# Editing a minibinder against Cys-tRNA(Pro)/Cys-tRNA(Cys) deacylase

The binder covers a patch of loops, strands and helices on the Cys-tRNA(Pro)/Cys-tRNA(Cys) deacylase of Lactobacillaceae, where charged and nonpolar side chains mingle. All structures and binding outcomes here are computed rather than measured.

Target sequence: MAKKKKDKKTLPEQVLEKHGLAFEPLELNALDLTQEEIDAKMAELGIQESDIYKTLAVKGDKTGPLVAVVPLTERLDMKKLAAVSGNKKAHMLPLKELEDTTGYVHGANNPVGIWHNHGFPIYFARQAETAEFFVVSAGELGRSDKLNPADLAQLIQAPFADLTE

The first working design, a 74-residue minibinder: MTRAERRRERRRELEELAEIARAILEAEERGELELSEEDRYQLKAVVEFYEKPGPPSAYMAGFRALRRRLEELL

Predicted starting complex, target first:
Amino acid sequence: MAKKKKDKKTLPEQVLEKHGLAFEPLELNALDLTQEEIDAKMAELGIQESDIYKTLAVKGDKTGPLVAVVPLTERLDMKKLAAVSGNKKAHMLPLKELEDTTGYVHGANNPVGIWHNHGFPIYFARQAETAEFFVVSAGELGRSDKLNPADLAQLIQAPFADLTE
Amino acid sequence: MTRAERRRERRRELEELAEIARAILEAEERGELELSEEDRYQLKAVVEFYEKPGPPSAYMAGFRALRRRLEELL
């Protein structure tokens, strides 16, 4: 696995290493690359848009903060998430509360860091259960990690569930 | 293309997306369309990022998905 030349791992990456999970760091910096360059890089790495997963912070009426990890190309179904998490209703955590609640700005939310720092309940979309890999944020803007969803789900005790519309 | 030129080109693209997002949010406020909670959330995030220094690069693939969805609203 190639590491960034600077050898400064993000906190989520340090957690992955501590627990012995393999991951491949990816650096996708919108300000440094054109869309064509990003497309070429993804194609070279064999990464499709559907392999990229977003980490969404949600507030449940019973549980408080919780997290859903779903494909970027799909939309979170809030009713499905509420049902599987034991809530009657759930809503997106407001942007202004995000960093104070999760420790991450929008775009840098990630399941590893949130689990490690807060232990909020985390749910993975069912699509990830049979995937060889997914790509999630590494906890810093422009940085992502490619890793095995089943291995991560086992570490952080994240169930796979039907979460998308 | 130089690094500086790439950043300026990408910055223009992001500014254009923010203008479209703002227009869509305003159209919803006028009752001209209805947005899902997640789509409204993502559009607000795009607008907020352009109003602050250093828009996040982590949104590259998300911008493509959002752009596709915005095109569906037209």
């Amino acid at each position: 696995m190639a590491k960034k030349k600077k050898d400064k791992k993000t906190l989520p990456e340090q957690v992955l290493e501590k627990h012995g999970l393999a991951f491949e760091p990816l650096e996708l910096n919108a300000l440094d690359l054109t869309q064509e360059e990003i497309d070429a890089k993804m194609a070279e790495l064999g990464i499709q848009e559907s392999d990229i997963y977003k980490t969404l912070a949600v507030k449940g009426d019973k549980t408080g903060p919780l997290v859903a990890v779903v494909p970027l190309t799909e939309r979170l179904d809030m009713k499905k998430l509420a049902a599987v998490s034991g809530n009657k209703k759930a809503h997106m955590l407001p942007l202004k509360e995000l960093e104070d609640t999760t420790g991450y700005v929008h775009g840098a939310n990630n399941p590893v860091g949130i689990w490690h720092n807060h232990g909020f309940p985390i749910y993975f979309a069912r699509q990830a259960e049979t995937a060889e890999f997914f790509v999630v944020s590494a906890g810093e803007l422009g940085r992502s990690d490619k890793l095995n969803p089943a291995d991560l789900a086992q570490l952080i005790q994240a169930p796979f569930a039907d979460l998308t519309e | 293309m130089t690094r500086a030129e790439r950043r300026r080109e990408r910055r223009r693209e992001l500014e254009e997306l923010a203008e479209i997002a703002r227009a869509i949010l305003e159209a919803e406020e006028r009752g001209e369309l209805e947005l899902s909670e997640e789509d409204r959330y993502q559009l607000k995030a795009v607008v907020e990022f352009y109003e602050k220094p250093g828009p996040p690069s982590a949104y590259m693939a998300g911008f493509r998905a959002l752009r596709r969805r915005l095109e569906e609203l037209l």

## S57T

Problem: Binder loop residue S57 grazes target A30, L141 and G142. What does S57T do?

Solution: Computed binding holds level, so serine stays. Threonine contacts target L28 and hydrogen-bonds to its backbone, without apparent benefit.

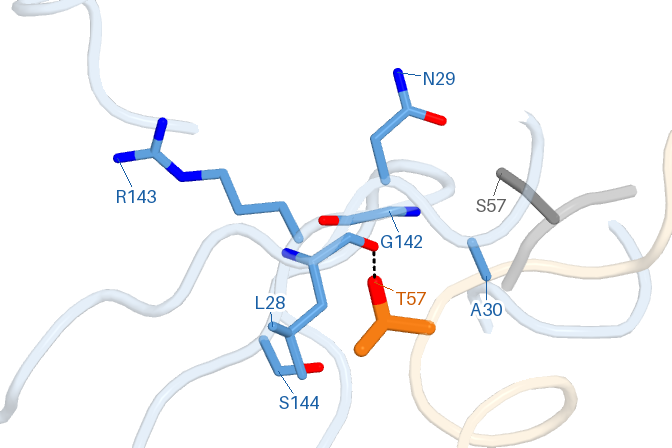
S57T near target L28 and G142, old binder overlaid on the new pose, with the old side chain gray, the new orange and target residues blue. Dashes in these pictures mark polar contacts in a single prediction; only those that persist from model to model count as bonds in the text.

## Q42G

Problem: Q42, in binder helix 2, hydrogen-bonds to target H106. How does Q42G fare?

Solution: It is expected to hurt and is dropped. No reliable pose emerges, but glycine removes the bonding side chain and may also loosen the helix.

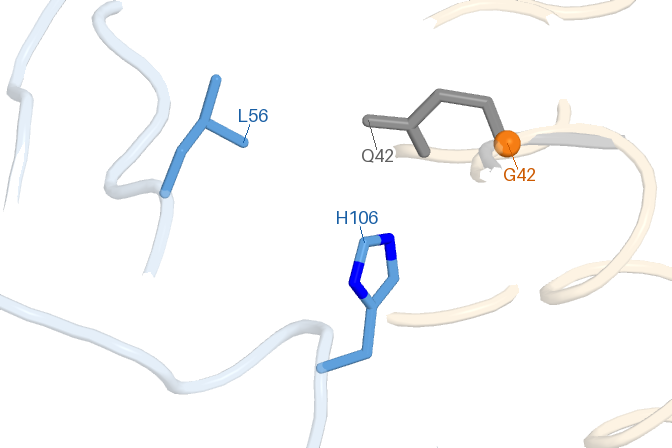
Q42G beside target L56 and H106.

## R3H and E37H

Problem: R3 in binder helix 1 pairs with target D32. E37 in helix 2 touches target H91 and M92, hydrogen-bonding to the latter's backbone. What follows from R3H with E37H?

Solution: The calculation disfavors the pair, and neither is kept. The pose is uncertain. Mostly neutral histidine may replace either charged residue poorly.

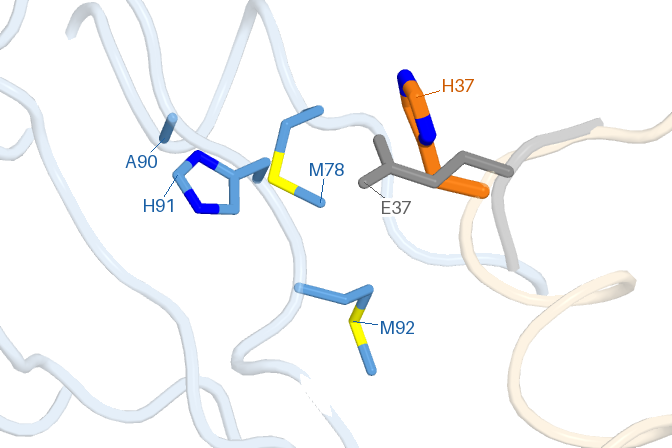
E37H beside target H91 and M92.

## R68M

Problem: R68, in binder helix 3, forms a salt bridge with target E49. Does R68M matter?

Solution: The prediction hardly moves, and arginine remains. Methionine finds no lasting contact, suggesting that this bridge contributes little.

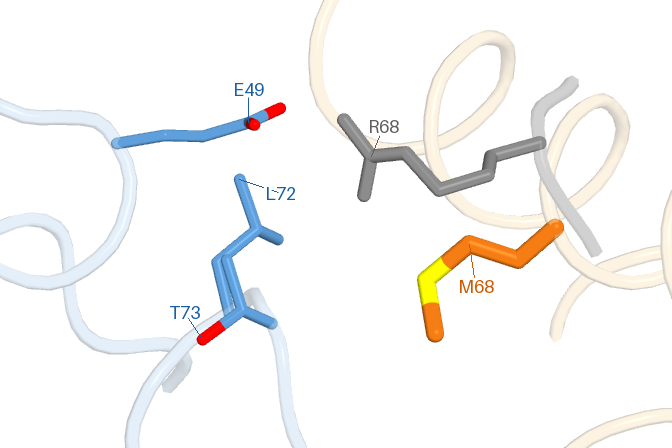
R68M near target E49 and L72.

## Y41G, S57F and G62E

Problem: Y41 in binder helix 2 rests against target M92, L95 and H106. In the binder loop, S57 brushes target A30, L141 and G142, and G62 brushes L72. What about Y41G, S57F and G62E together?

Solution: This design comes out behind in the prediction and is discarded. It has no dependable pose. Losing the aromatic ring is a plausible cause, though either loop edit could contribute.

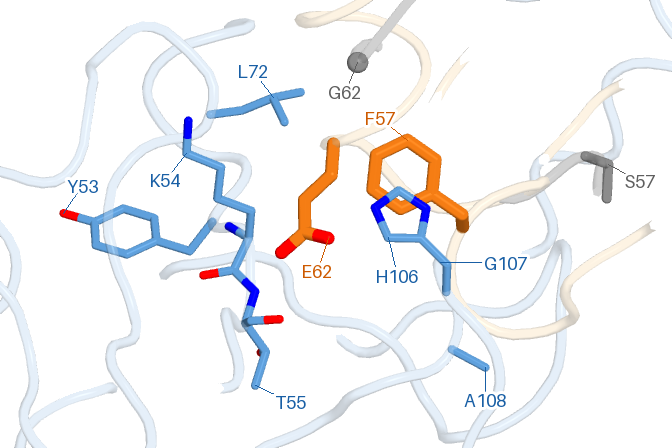
S57F and G62E overlaid on the earlier pose, with target K54, L72 and H106.

## D39H

Problem: Binder D39, in helix 2, makes a salt bridge with target R75. How does D39H compare?

Solution: Computed binding goes down, so aspartate stays. The binder cannot be placed reliably, but target R75 probably prefers a negative partner.

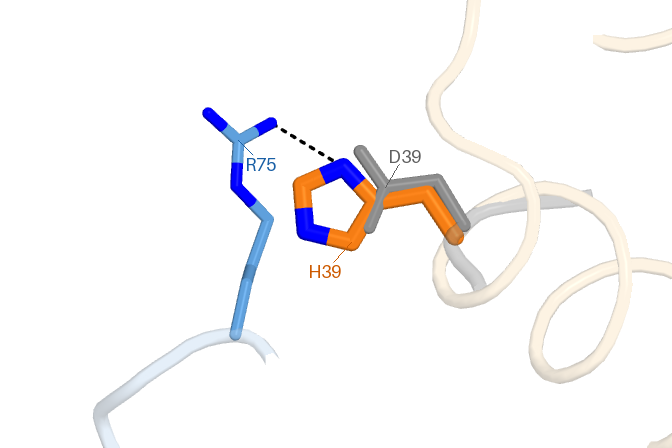
D39H beside target R75.

## Y41F

Problem: Binder Y41 lies against target M92, L95 and H106. What happens when Y41F removes its hydroxyl?

Solution: The result is expected to be a stronger binder and becomes the working design. Phenylalanine keeps the same neighbors, and this largely nonpolar patch may prefer a plain ring. Elsewhere, binder E48 reaches target L95, while binder E37 and R69 gain hydrogen bonds to target H91 and the L72 backbone, respectively.

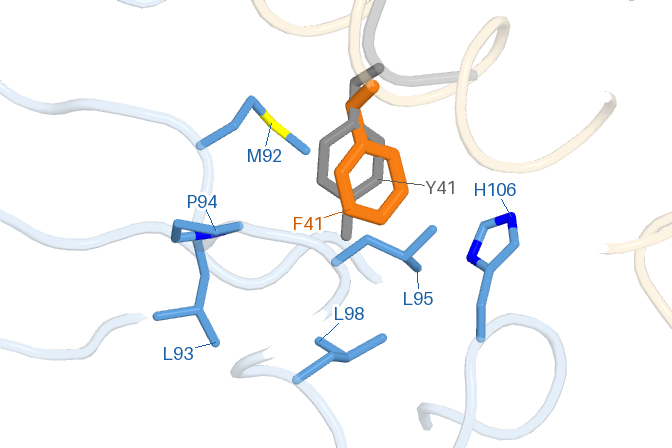
Y41F among target M92, L95 and H106.

## E37D and Q42E

Problem: In helix 2, binder E37 now hydrogen-bonds to target H91 and the M92 backbone, while Q42 only skims target L56 and H106. What do E37D and Q42E bring?

Solution: The calculation favors them, and both carry forward. The shorter D37 keeps the M92 backbone bond and touches H91 without bonding. E42 hydrogen-bonds to target H106, while binder R69 loses its bond to target L72. Better-placed carboxylates may explain the gain, but neither edit can be credited alone.

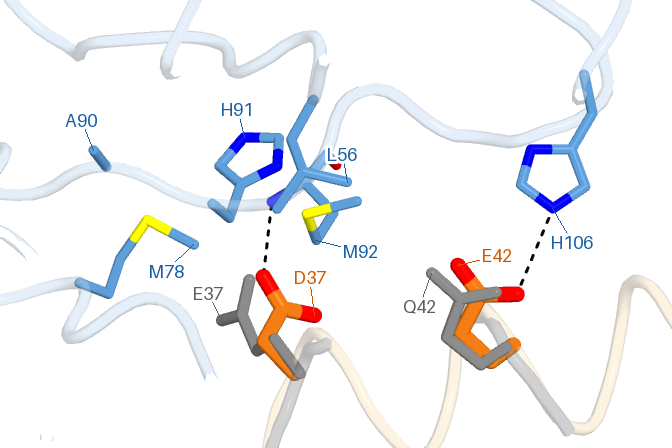
E37D and Q42E with target H91, M92 and H106.

## D39Y and R68S

Problem: Binder D39 and R68 form salt bridges with target R75 and E49, respectively. Where do D39Y and R68S lead?

Solution: This is expected to be a weaker binder and is set aside. Tyrosine leans on target R75 without pairing charges, and serine has no stable partner. Given the earlier single edits, losing D39 is the likelier cause.

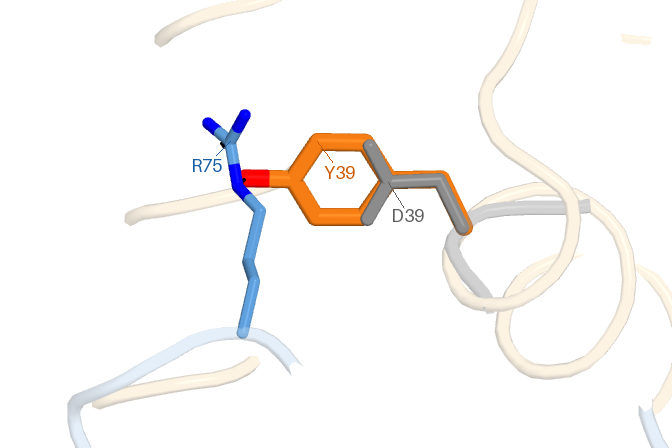
D39Y beside target R75.

## R3K, M60Q and A61K

Problem: Binder R3 pairs with target D32. In the binder loop, M60 contacts target A30 and I38, while A61 grazes E49, I52 and L72. How do R3K, M60Q and A61K fare?

Solution: Computed binding is about the same, and none is adopted. K3 loses the salt bridge, Q60 shifts to target L141 and G142, and K61 meets target I52. Gains and losses may cancel.

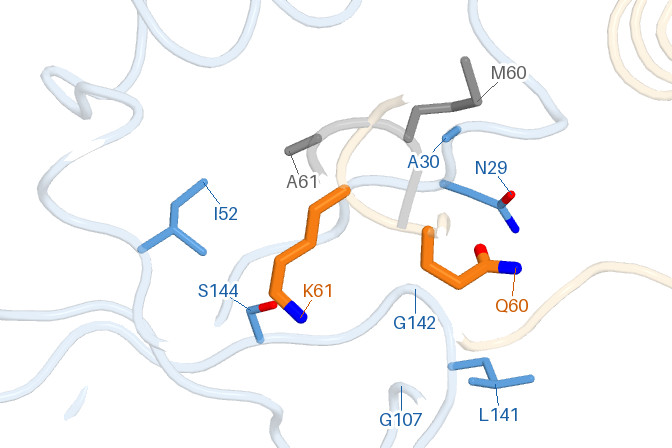
M60Q and A61K near target I52, L141 and G142, old binder overlaid on the new pose.

## D37F

Problem: Binder D37 sits against target H91 and M92, hydrogen-bonding to the M92 backbone. What does D37F do?

Solution: Computed binding goes down sharply, and the edit is rejected. There is no trustworthy pose, but a bulky ring cannot make that bond and may crowd the site. The earlier design containing E37H fits this reading.

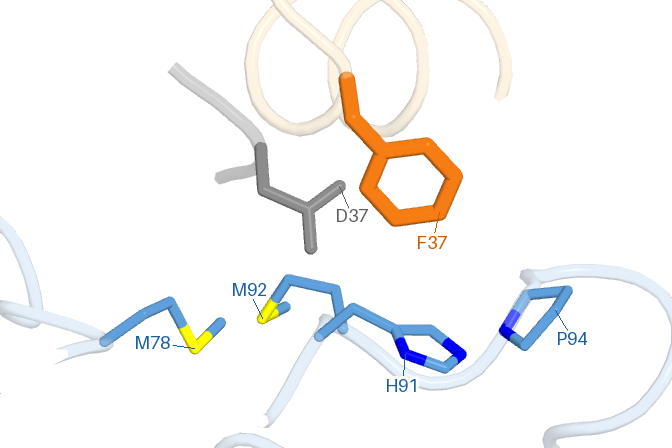
D37F near target M78, H91 and M92.

## R10M

Problem: R10, in binder helix 1, now leans on target L31. Does R10M make a difference?

Solution: The prediction is essentially a tie, so arginine stays. Methionine also touches L31, as does binder S57 now. This contact seems not to need a charge.

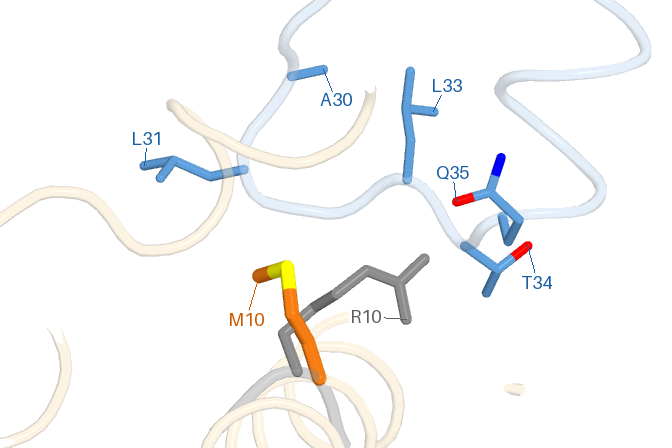
R10M beside target A30 and L31.

## E38N

Problem: E38, in binder helix 2, forms a salt bridge with target K54, touches R75 and hydrogen-bonds to the L76 backbone. How does E38N compare?

Solution: It comes out far behind in the prediction and is dropped. The pose is unresolved. Shorter and uncharged, asparagine probably cannot satisfy both the lysine and the backbone.

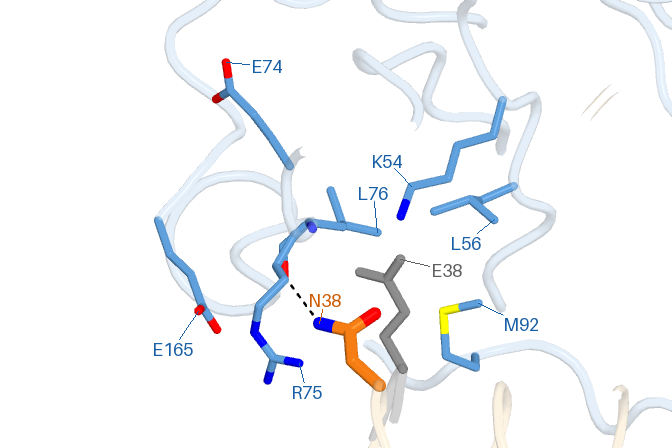
E38N among target K54, R75 and L76.

## P56F

Problem: Binder loop residue P56 contacts target L31. What comes of P56F?

Solution: It is expected neither to help nor to hurt, and proline remains. Phenylalanine still meets L31, and binder S57 reaches target L141. The ring apparently finds no pocket here.

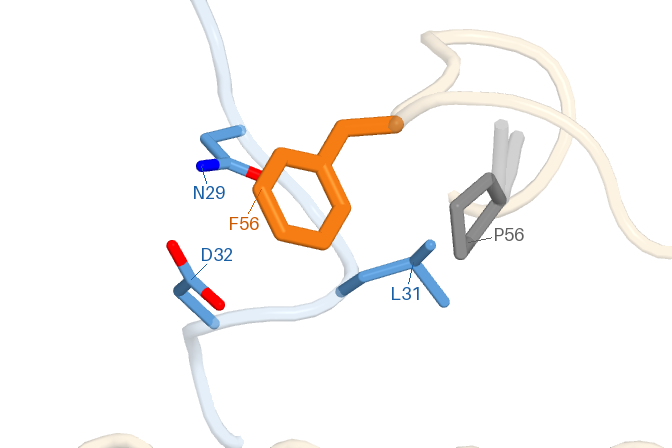
P56F near target N29 and L31, old binder overlaid on the new pose.

## P56S, M60P and A61F

Problem: In the binder loop, P56 touches target L31, M60 meets A30 and I38, and A61 skims E49, I52 and L72. What about P56S, M60P and A61F together?

Solution: Computed binding goes up greatly, making this the working design. F61 nestles among target L26, L28, M42, I52, V135 and S144, and its backbone hydrogen-bonds to Q35. P60 meets target L28 and G142, and S56 meets L141. The binder's S57 backbone gains a bond to target N29, while E42 loses its bond to target H106. Burying the ring probably matters, perhaps with proline shaping the loop, but no edit is tested alone.

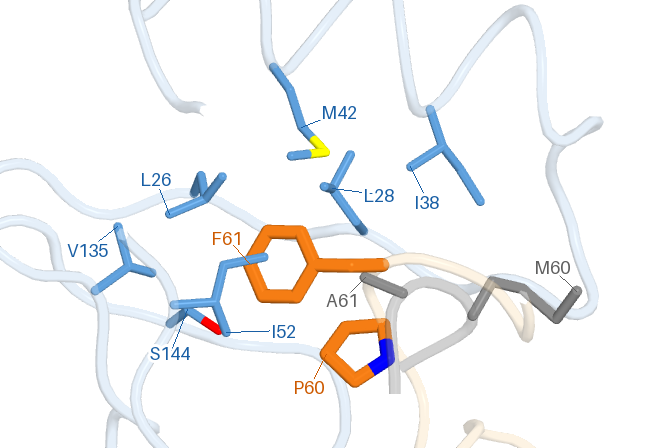
A61F and M60P among target L26, L28, M42, I52 and V135.

## G62N

Problem: Binder loop residue G62 now lightly brushes target A30, Q35 and I38. What does G62N change?

Solution: It is disfavored by the calculation, so glycine stays. Asparagine reaches target L72, and binder P60 trades target L28 for H106. Binder R10 and E38 lose contact with target A30 and M92, respectively. Adding a side chain may push the loop out of position.

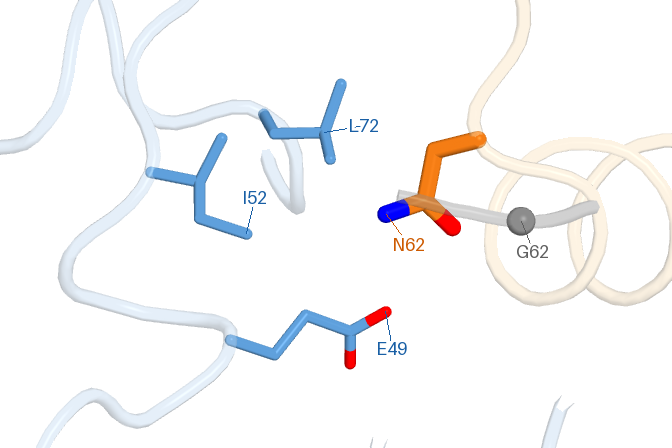
G62N near target I52 and L72, old binder overlaid on the new pose.

## The resulting design

The best design overall carries E37D, Y41F, Q42E, P56S, M60P and A61F. It is expected to be a far stronger binder than the start, and its interface is modelled with confidence.

Final sequence: MTRAERRRERRRELEELAEIARAILEAEERGELELSDEDRFELKAVVEFYEKPGPSSAYPFGFRALRRRLEELL

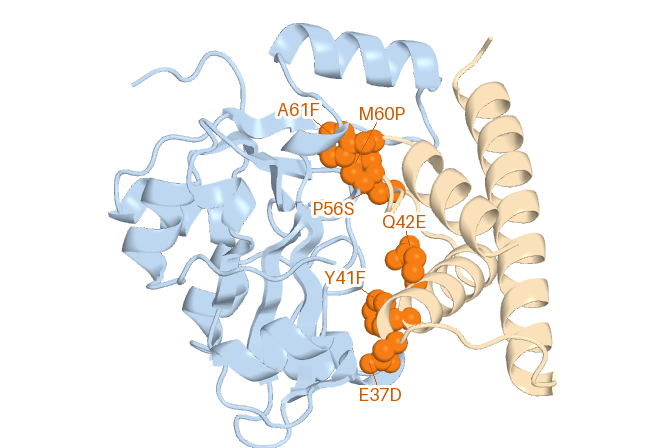
The final complex, target pale blue and binder pale orange, with side chains that differ from the start as orange spheres.

## What this target wants

On binder helix 2, the predictions favor a run of acids: aspartate or glutamate at 37 for the target's M92 backbone, glutamate at 38 for K54 and the L76 backbone, and aspartate at 39 for R75. They prefer phenylalanine at 41, against target M92, L95 and H106. Glutamate at 42 is favored together with D37, although its hydrogen bond does not persist.

In the binder loop, they favor S56, P60 and F61 as a set, with the ring filling the hydrophobic pocket around target L28, M42 and I52.

The predictions argue against replacing the acids at binder positions 37 to 39 with neutral residues, putting glycine in helix 2, or adding a side chain at 62. Binder positions 10 and 68 appear more forgiving.